The starting design was a 64-residue minibinder whose two helices lay against the target, a bacterial PhoH-like protein.

Target sequence: MILTHRGRRVAPKTRNQKAYTDAIRNHQVVFGVGPAGTGKTYLAVALAVDALNRGEVNRIILTRPAVEAGESLGFLPGDVMAKVDPYFRPLYDALYEMIDPAKFGGHLERGTIEVAPLAFMRGRTLNDAFVILDEAQNTSPQQMKMFLTRLGFGSKMVITGDATQVDLPRGQGSGLDDAQRTLSGVDGVAFVRLKRDDIVRSDLVMRIVDAYEQAGDPSGAS

Starting binder: MSLEEELREIHELVERIRRRFMRRLAEGAGKASREDLEAYVREQAEFLLRLKEKLVEQARRRHQ

Predicted structure:
């Protein structure tokens, strides 16, 4: 259990979420696979902040593969930059929940917390770090291997992804799927599946959804 | 500390973070595609603006 800077408690709320957080505590490399809203990234960030606060690691590194943009916008910052979808927004949102903004700013200034594209990890050895790779379904097998081989002394890696659409077929293109096949049974590596039943919503949102399902489904499925 | 002094310190912190970001960008320039670098610049600019806004809001609340 972890307290946010606003005093909210962060803890697993389902059996699979508990298995996931237990796996993270007990393994050096953990894959958390499941749909959006299951808490896979949120819980990983919470545990990373906890590990940093306990001195178990010296830094947190948050990364994800870049998605190819359809337009070139140049390298200079400006008002055009404000219109682009933020690829790291979920990671930043989780960090803002866990850490007071002034402390977070200090971590960024000192490099204690780093948010960077997956490509920036190439050639680095990540020691004494809690490392999170998000959106891993968007990696190639070569990118995943590059990432996993950055694991240094005293470090932990959590890989999160959503494989619902690419579970199968020519899944040869997904580094997440490839890693599940290749690393199954490797000591120190755990795979945890989170399912739609692990999606936690506010009580009000649940009541709203229930009301619409009852009203809008002629078959009576509620 | 006065609100004006806090706002100046926030600006200086954000500028120091931006410089660290620019150093990391320079180190990564040979490792990533142009599209990856452009995405990184966009994300960091938006993030820094959002961080500054949160810090300014906190400072104003402390002086209200």
């Amino acid at each position: 259990m972890i307290l946010t800077h606003r005093g909210r408690r962060v803890a697993p709320k389902t059996r699979n979420q508990k298995a996931y957080t237990d796996a993270i505590r007990n393994h050096q490399v953990v894959f958390g696979v499941g749909p959006a809203g299951t808490g896979k990234t949120y819980l990983a960030v919470a545990l990373a902040v906890d590990a940093l606060n306990r001195g178990e690691v010296n830094r947190i590194i948050l990364t994800r593969p870049a998605v190819e943009a359809g337009e070139s916008l140049g390298f200079l910052p400006g008002d055009v930059m404000a219109k682009v979808d933020p690829y790291f927004r979920p990671l930043y949102d989780a960090l803002y929940e866990m850490i007071d903004p002034a402390k977070f700013g200090g971590h960024l200034e000192r490099g204690t917390i780093e948010v960077a594209p997956l490509a920036f990890m190439r050639g680095r050895t990540l020691n004494d770090a809690f490392v999170i790779l998000d959106e891993a379904q968007n990696t190639s097998p070569q990118q995943m291997k590059m990432f996993l081989t950055r694991l240094g002394f005293g470090s932990k890696m959590v890989i999160t992804g959503d494989a619902t659409q690419v579970d199968l077929p020519r899944g040869q293109g997904s580094g997440l799927d490839d890693a599940q096949r290749t690393l199954s049974g490797v000591d120190g590596v755990a795979f945890v599946r989170l399912k739609r039943d692990d999606i936690v919503r506010s009580d009000l949102v649940m009541r709203i959804v229930d009301a619409y399902e009852q009203a809008g489904d002629p078959s009576g499925a509620s | 500390m006065s609100l004006e002094e806090e706002l100046r310190e926030i600006h200086e912190l954000v500028e120091r973070i931006r410089r660290r970001f620019m150093r990391r960008l320079a180190e990564g320039a040979g490792k990533a595609s142009r599209e990856d670098l452009e995405a990184y610049v966009r994300e960091q600019a938006e993030f820094l603006l959002r961080l500054k806004e949160k810090l300014v809001e906190q400072a104003r609340r402390r002086h209200q």

The binder's first helix rested near target Gly105, Leu108 and Glu109, while its second ran from target Phe120 past Tyr92 to Pro101. All structures and changes in binding described here were computed, not measured. Each design carried several swaps in the binder and was compared with the incumbent, the best design up to that point.

## Design 1

Arginine 20 to histidine was paired with arginine 24 to asparagine. Arg20 had hydrogen-bonded to the backbone of target Glu109, and Arg24 had formed a salt bridge with target Glu114. Introduced into the incumbent, the swaps produced a predicted loss in binding. The variant could not be placed reliably, but shorter, largely neutral side chains plausibly served these glutamates less well.

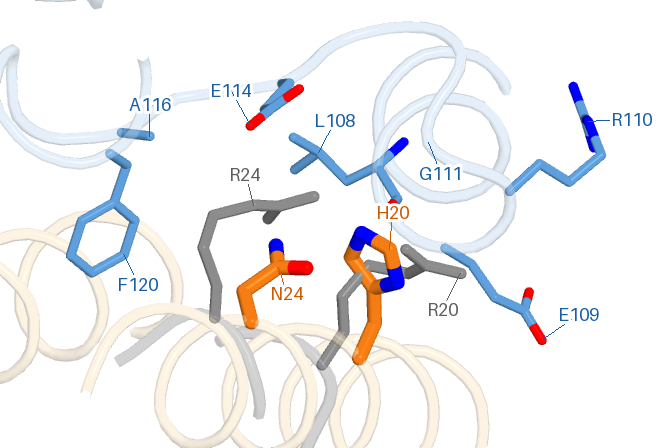
Arginine 20 to histidine and arginine 24 to asparagine near target Glu109 and Glu114, with old side chains gray, new ones orange and target residues blue. Each close-up shows one of several predicted models, with close polar atoms joined by dashes; only those that persist from model to model count as bonds in the text.

## Design 2

Leucine 13 to alanine came with glutamate 38 to histidine. Leu13 had touched target Gly105 and Glu109, and Glu38 target Gly74 and Phe75. The pair was expected to lower affinity sharply. No dependable pose emerged, so lost leucine packing was only a possible cause.

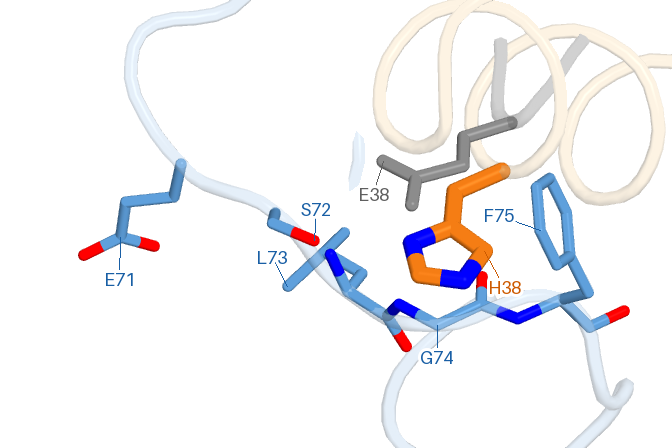
Glutamate 38 to histidine, overlaid on the earlier pose beside target Gly74 and Phe75.

## Design 3

The swaps were arginine 42 to histidine and phenylalanine 47 to leucine. Arg42 had grazed target Met81 and Val84, while Phe47 lay against target Tyr92, Tyr96, Phe104 and Leu108. With these changes, predicted affinity fell steeply. The binder's placement was uncertain; leucine may have fitted that aromatic patch poorly.

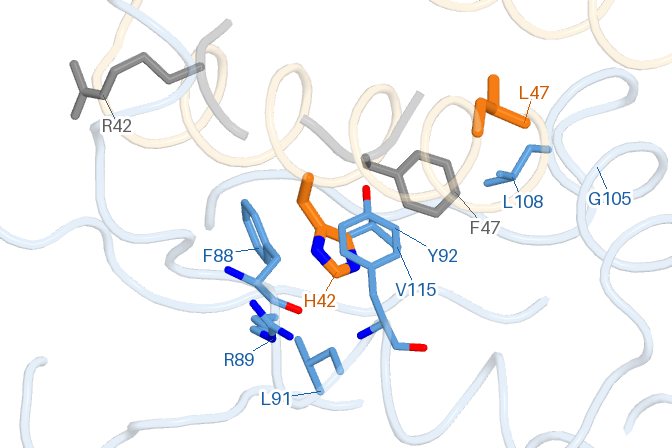
Phenylalanine 47 to leucine and arginine 42 to histidine, overlaid on the earlier pose near target Phe88, Tyr92 and Leu108.

## Design 4

This design combined leucine 37 to aspartate, phenylalanine 47 to tyrosine and leucine 51 to methionine. Flanking Phe47, Leu37 had met target Phe120, and Leu51 target Tyr96 and Pro101. The trio produced a large loss in modelled binding. There was no trustworthy pose to inspect, though a charge beside target Phe120 could have been costly.

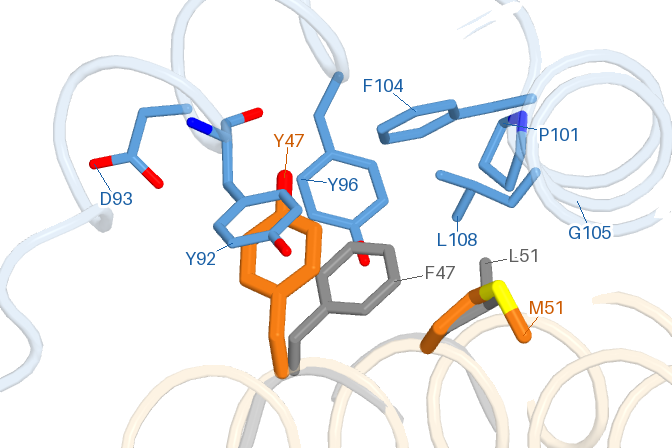
Phenylalanine 47 to tyrosine and leucine 51 to methionine, overlaid on the earlier pose near target Tyr92, Tyr96 and Pro101.

## Design 5

Glycine 28 to glutamate accompanied glutamate 46 to tyrosine. Gly28 had only brushed target Phe120, and Glu46 target Val84, Pro86 and Arg89. The swaps were expected to raise affinity greatly, and this design became the incumbent.

The binder shifted. Tyr46 settled among target Met81, Val84, Phe88 and Tyr92 and hydrogen-bonded to target Asp85. Glu28 leaned on target Phe120, whose backbone gained a hydrogen bond from binder Arg24. Tyrosine seemed well suited to a greasy patch with a polar rim, although its effect was not separated from that of Glu28.

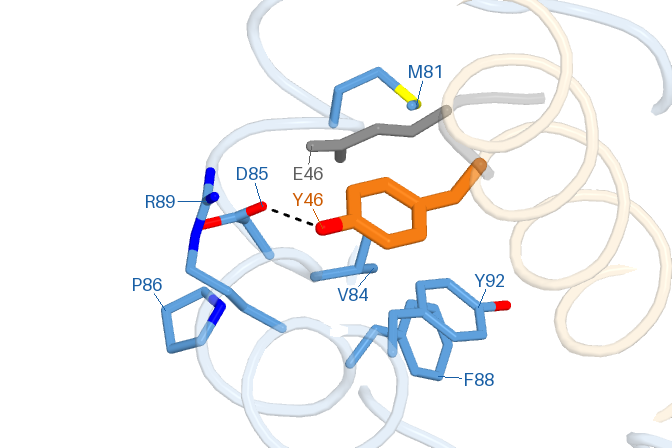
Glutamate 46 to tyrosine among target Met81, Asp85, Phe88 and Tyr92.

## Design 6

Next came glutamate 38 to glycine, phenylalanine 47 to threonine and arginine 50 to glutamate. Glu38 now lacked a stable partner, Phe47 touched target Tyr92, Phe104 and Leu108, and Arg50 sat near target Arg89. Predicted affinity increased, and all three swaps were carried forward.

Gly38 stayed out of steady contact, Thr47 hydrogen-bonded to target Tyr92, and Glu50 formed a salt bridge with target Arg89, albeit close to target Asp85. The new polar pairings may have outweighed the lost aromatic packing.

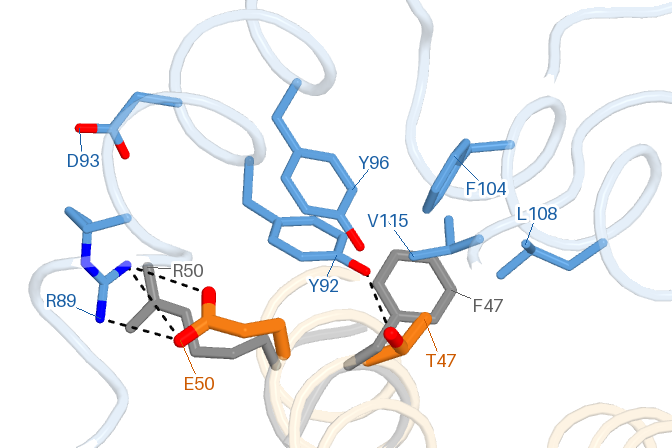
Phenylalanine 47 to threonine and arginine 50 to glutamate beside target Arg89 and Tyr92.

## Design 7

Leucine 13 to isoleucine and arginine 20 to alanine altered two residues resting on target Glu109. In the incumbent they produced a large predicted loss in binding. Ile13 held no lasting contact and Ala20 scarcely reached the glutamate, suggesting that the first helix had lost an anchor.

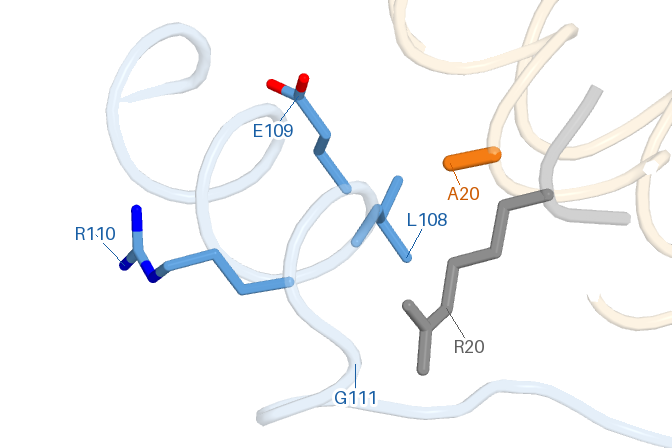
Arginine 20 to alanine near target Glu109 and Arg110.

## Design 8

Glutamate 28 to methionine joined glutamate 43 to serine. The old side chains had touched target Phe120 and Phe88, respectively. The swaps were expected to lower affinity. Both replacements kept those partners, so the cause may have lain elsewhere: binder Ala39 and Arg42 let go of the target loop around Ala66 and Val67.

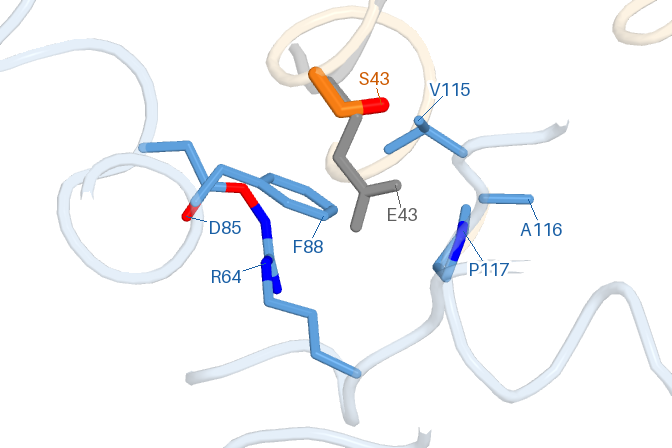
Glutamate 43 to serine near target Arg64, Phe88 and Val115.

## Design 9

The swaps were arginine 16 to serine, alanine 32 to phenylalanine and aspartate 36 to isoleucine. Arg16 had formed a salt bridge with target Glu109, Ala32 had skimmed target Phe120, and Asp36 had touched target Ala119. With all three, computed affinity dropped sharply.

Phe32 and Ile36 both reached target Phe120. Ser16 hydrogen-bonded to target Glu109, but the salt bridge was gone, as was binder Arg20's bond to the target backbone. Extra hydrophobic contact apparently could not compensate.

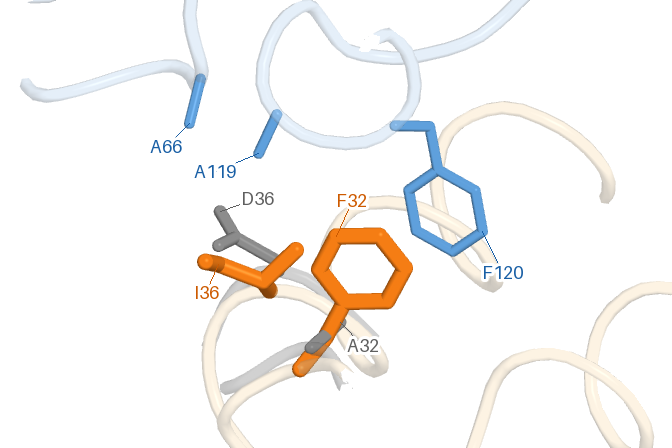
Aspartate 36 to isoleucine and alanine 32 to phenylalanine beside target Ala119 and Phe120.

## Design 10

Threonine 47 to isoleucine and glutamate 50 to arginine replaced the polar partners of target Tyr92 and Arg89. Together they produced a predicted gain in binding, giving a new incumbent.

Ile47 nestled against target Tyr92 and Val115, while binder Glu43 took over hydrogen bonding to that tyrosine. The restored Arg50 now paired with target Asp85. With opposite charges nearby on the target, position 50 could apparently use either sign, depending on its surroundings.

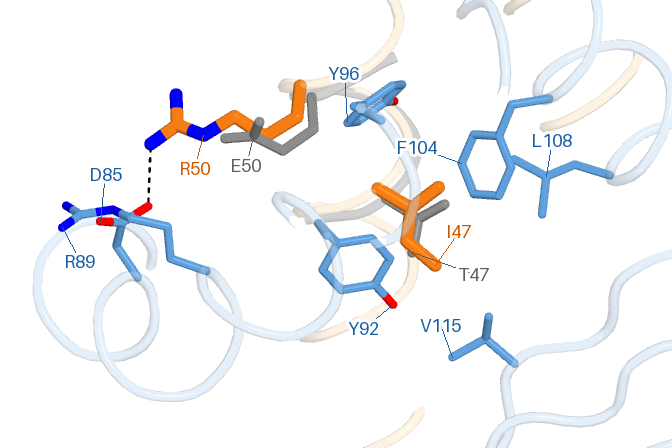
Threonine 47 to isoleucine and glutamate 50 to arginine near target Asp85, Arg89, Tyr92 and Val115.

## Design 11

Glutamate 28 to glutamine came with arginine 42 to alanine, at positions touching target Phe120 and Val80, respectively. The pair was expected to leave affinity essentially intact, and the incumbent stayed. Gln28 kept its contact, whereas Ala42 only grazed target Met81 and Phe88, suggesting that the long Arg42 side chain contributed little.

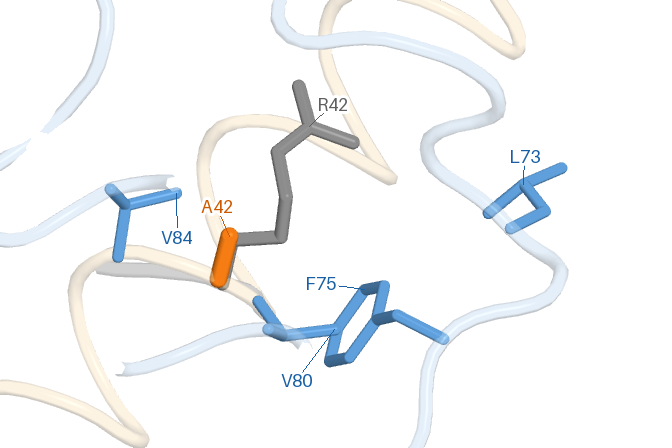
Arginine 42 to alanine near target Val80 and Val84.

## Design 12

Glutamate 28 to leucine was combined with tyrosine 46 to aspartate. Glu28 had rested on target Phe120, and Tyr46 on target Met81, Asp85, Phe88 and Tyr92. Predicted affinity decreased steeply. Leu28 retained its partner, but Asp46 made only glancing contacts. Removing the ring and putting an acid near target Asp85 was the likelier cause.

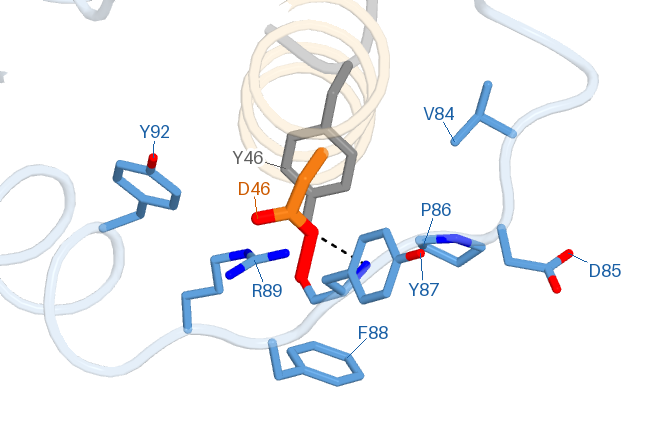
Tyrosine 46 to aspartate among target Asp85, Phe88 and Tyr92.

## Design 13

Arginine 20 to serine and glutamate 28 to serine shortened the side chains meeting target Glu109 and Phe120. They produced a loss in modelled binding. Both serines preserved the contacts, including the backbone hydrogen bond, so these did not explain the result. Losses elsewhere, such as binder Leu13's contact with target Glu109, may have mattered.

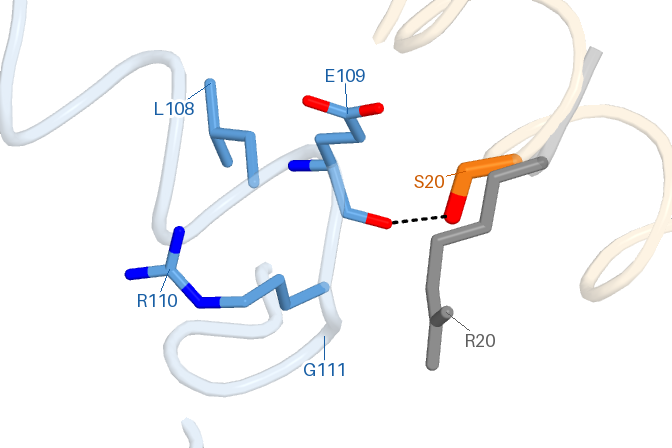
Arginine 20 to serine beside target Glu109 and Arg110.

## Design 14

This design carried arginine 20 to aspartate, glutamate 43 to isoleucine and tyrosine 46 to methionine. The old residues had hydrogen-bonded to target Glu109, Tyr92 and Asp85, respectively, and Glu43 had also paired with target Arg64. The swaps were expected to lower affinity greatly.

Asp20 hardly reached target Glu109. Ile43 and Met46 both still lay against target Phe88, but all those polar bonds had vanished, suggesting that packing alone was insufficient.

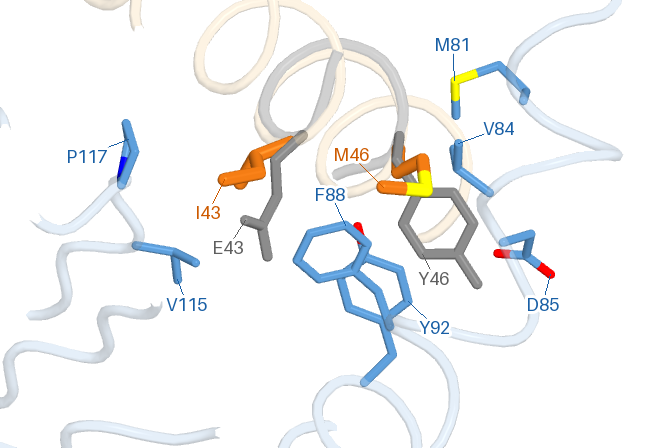
Tyrosine 46 to methionine and glutamate 43 to isoleucine near target Asp85, Phe88, Tyr92 and Val115.

## Design 15

The swaps were glutamate 28 to valine, leucine 37 to tyrosine and glutamine 58 to histidine. Glu28 and Leu37 had touched target Phe120, while Gln58 had hydrogen-bonded to target Asp100 and rested on Pro101. With these changes, predicted affinity fell a long way.

Val28 kept its contact, but Tyr37 and His58 found no steady partners, and binder Tyr46 lost its bond to target Asp85. Any of these losses could have contributed.

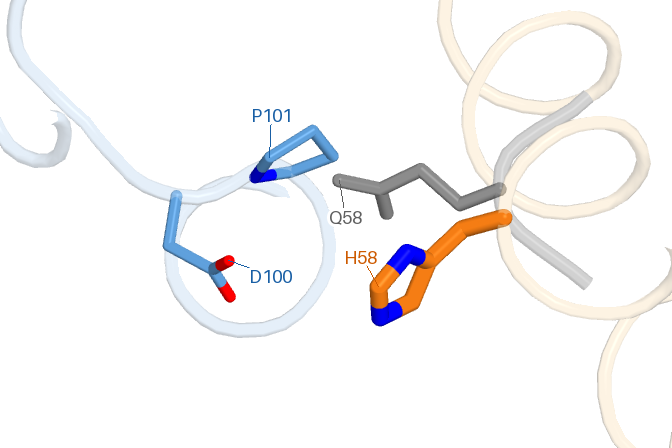
Glutamine 58 to histidine beside target Asp100 and Pro101.

## What the predictions favored

Design 10 was the best overall, with a confidently modelled interface and far better predicted binding than the start. Its net swaps were glycine 28 to glutamate, glutamate 38 to glycine, glutamate 46 to tyrosine and phenylalanine 47 to isoleucine.

Final binder: MSLEEELREIHELVERIRRRFMRRLAEEAGKASREDLGAYVREQAYILLRLKEKLVEQARRRHQ

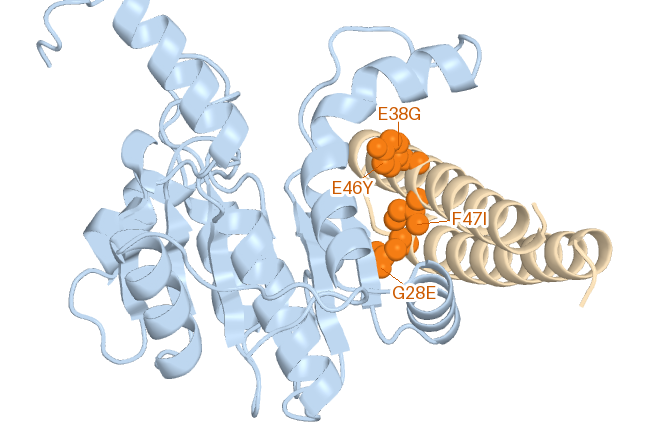
The final complex, with the target pale blue, the binder pale orange and side chains differing from the start as orange spheres.

No swap was tested alone, so each positional preference remained an inference. At the center, the predictions favored packing combined with polar bonds: tyrosine at binder position 46 against target Met81, Asp85, Phe88 and Tyr92, glutamate at 43 for target Arg64 and Tyr92, and a beta-branched residue at 47, best as isoleucine alongside Arg50. On the first helix, they favored Leu13, Arg16 and Arg20 around target Glu109, with Arg24 facing target Glu114. Binder Leu37 on target Phe120 and Gln58 by target Asp100 held the second helix toward its ends. Binder position 42 appeared to tolerate alanine, and 28 glutamine.

The predictions disfavored designs that shortened the first helix's contacting arginines, put aspartate at binder positions 20, 37 or 46, or traded polar bonds for hydrophobic contact alone.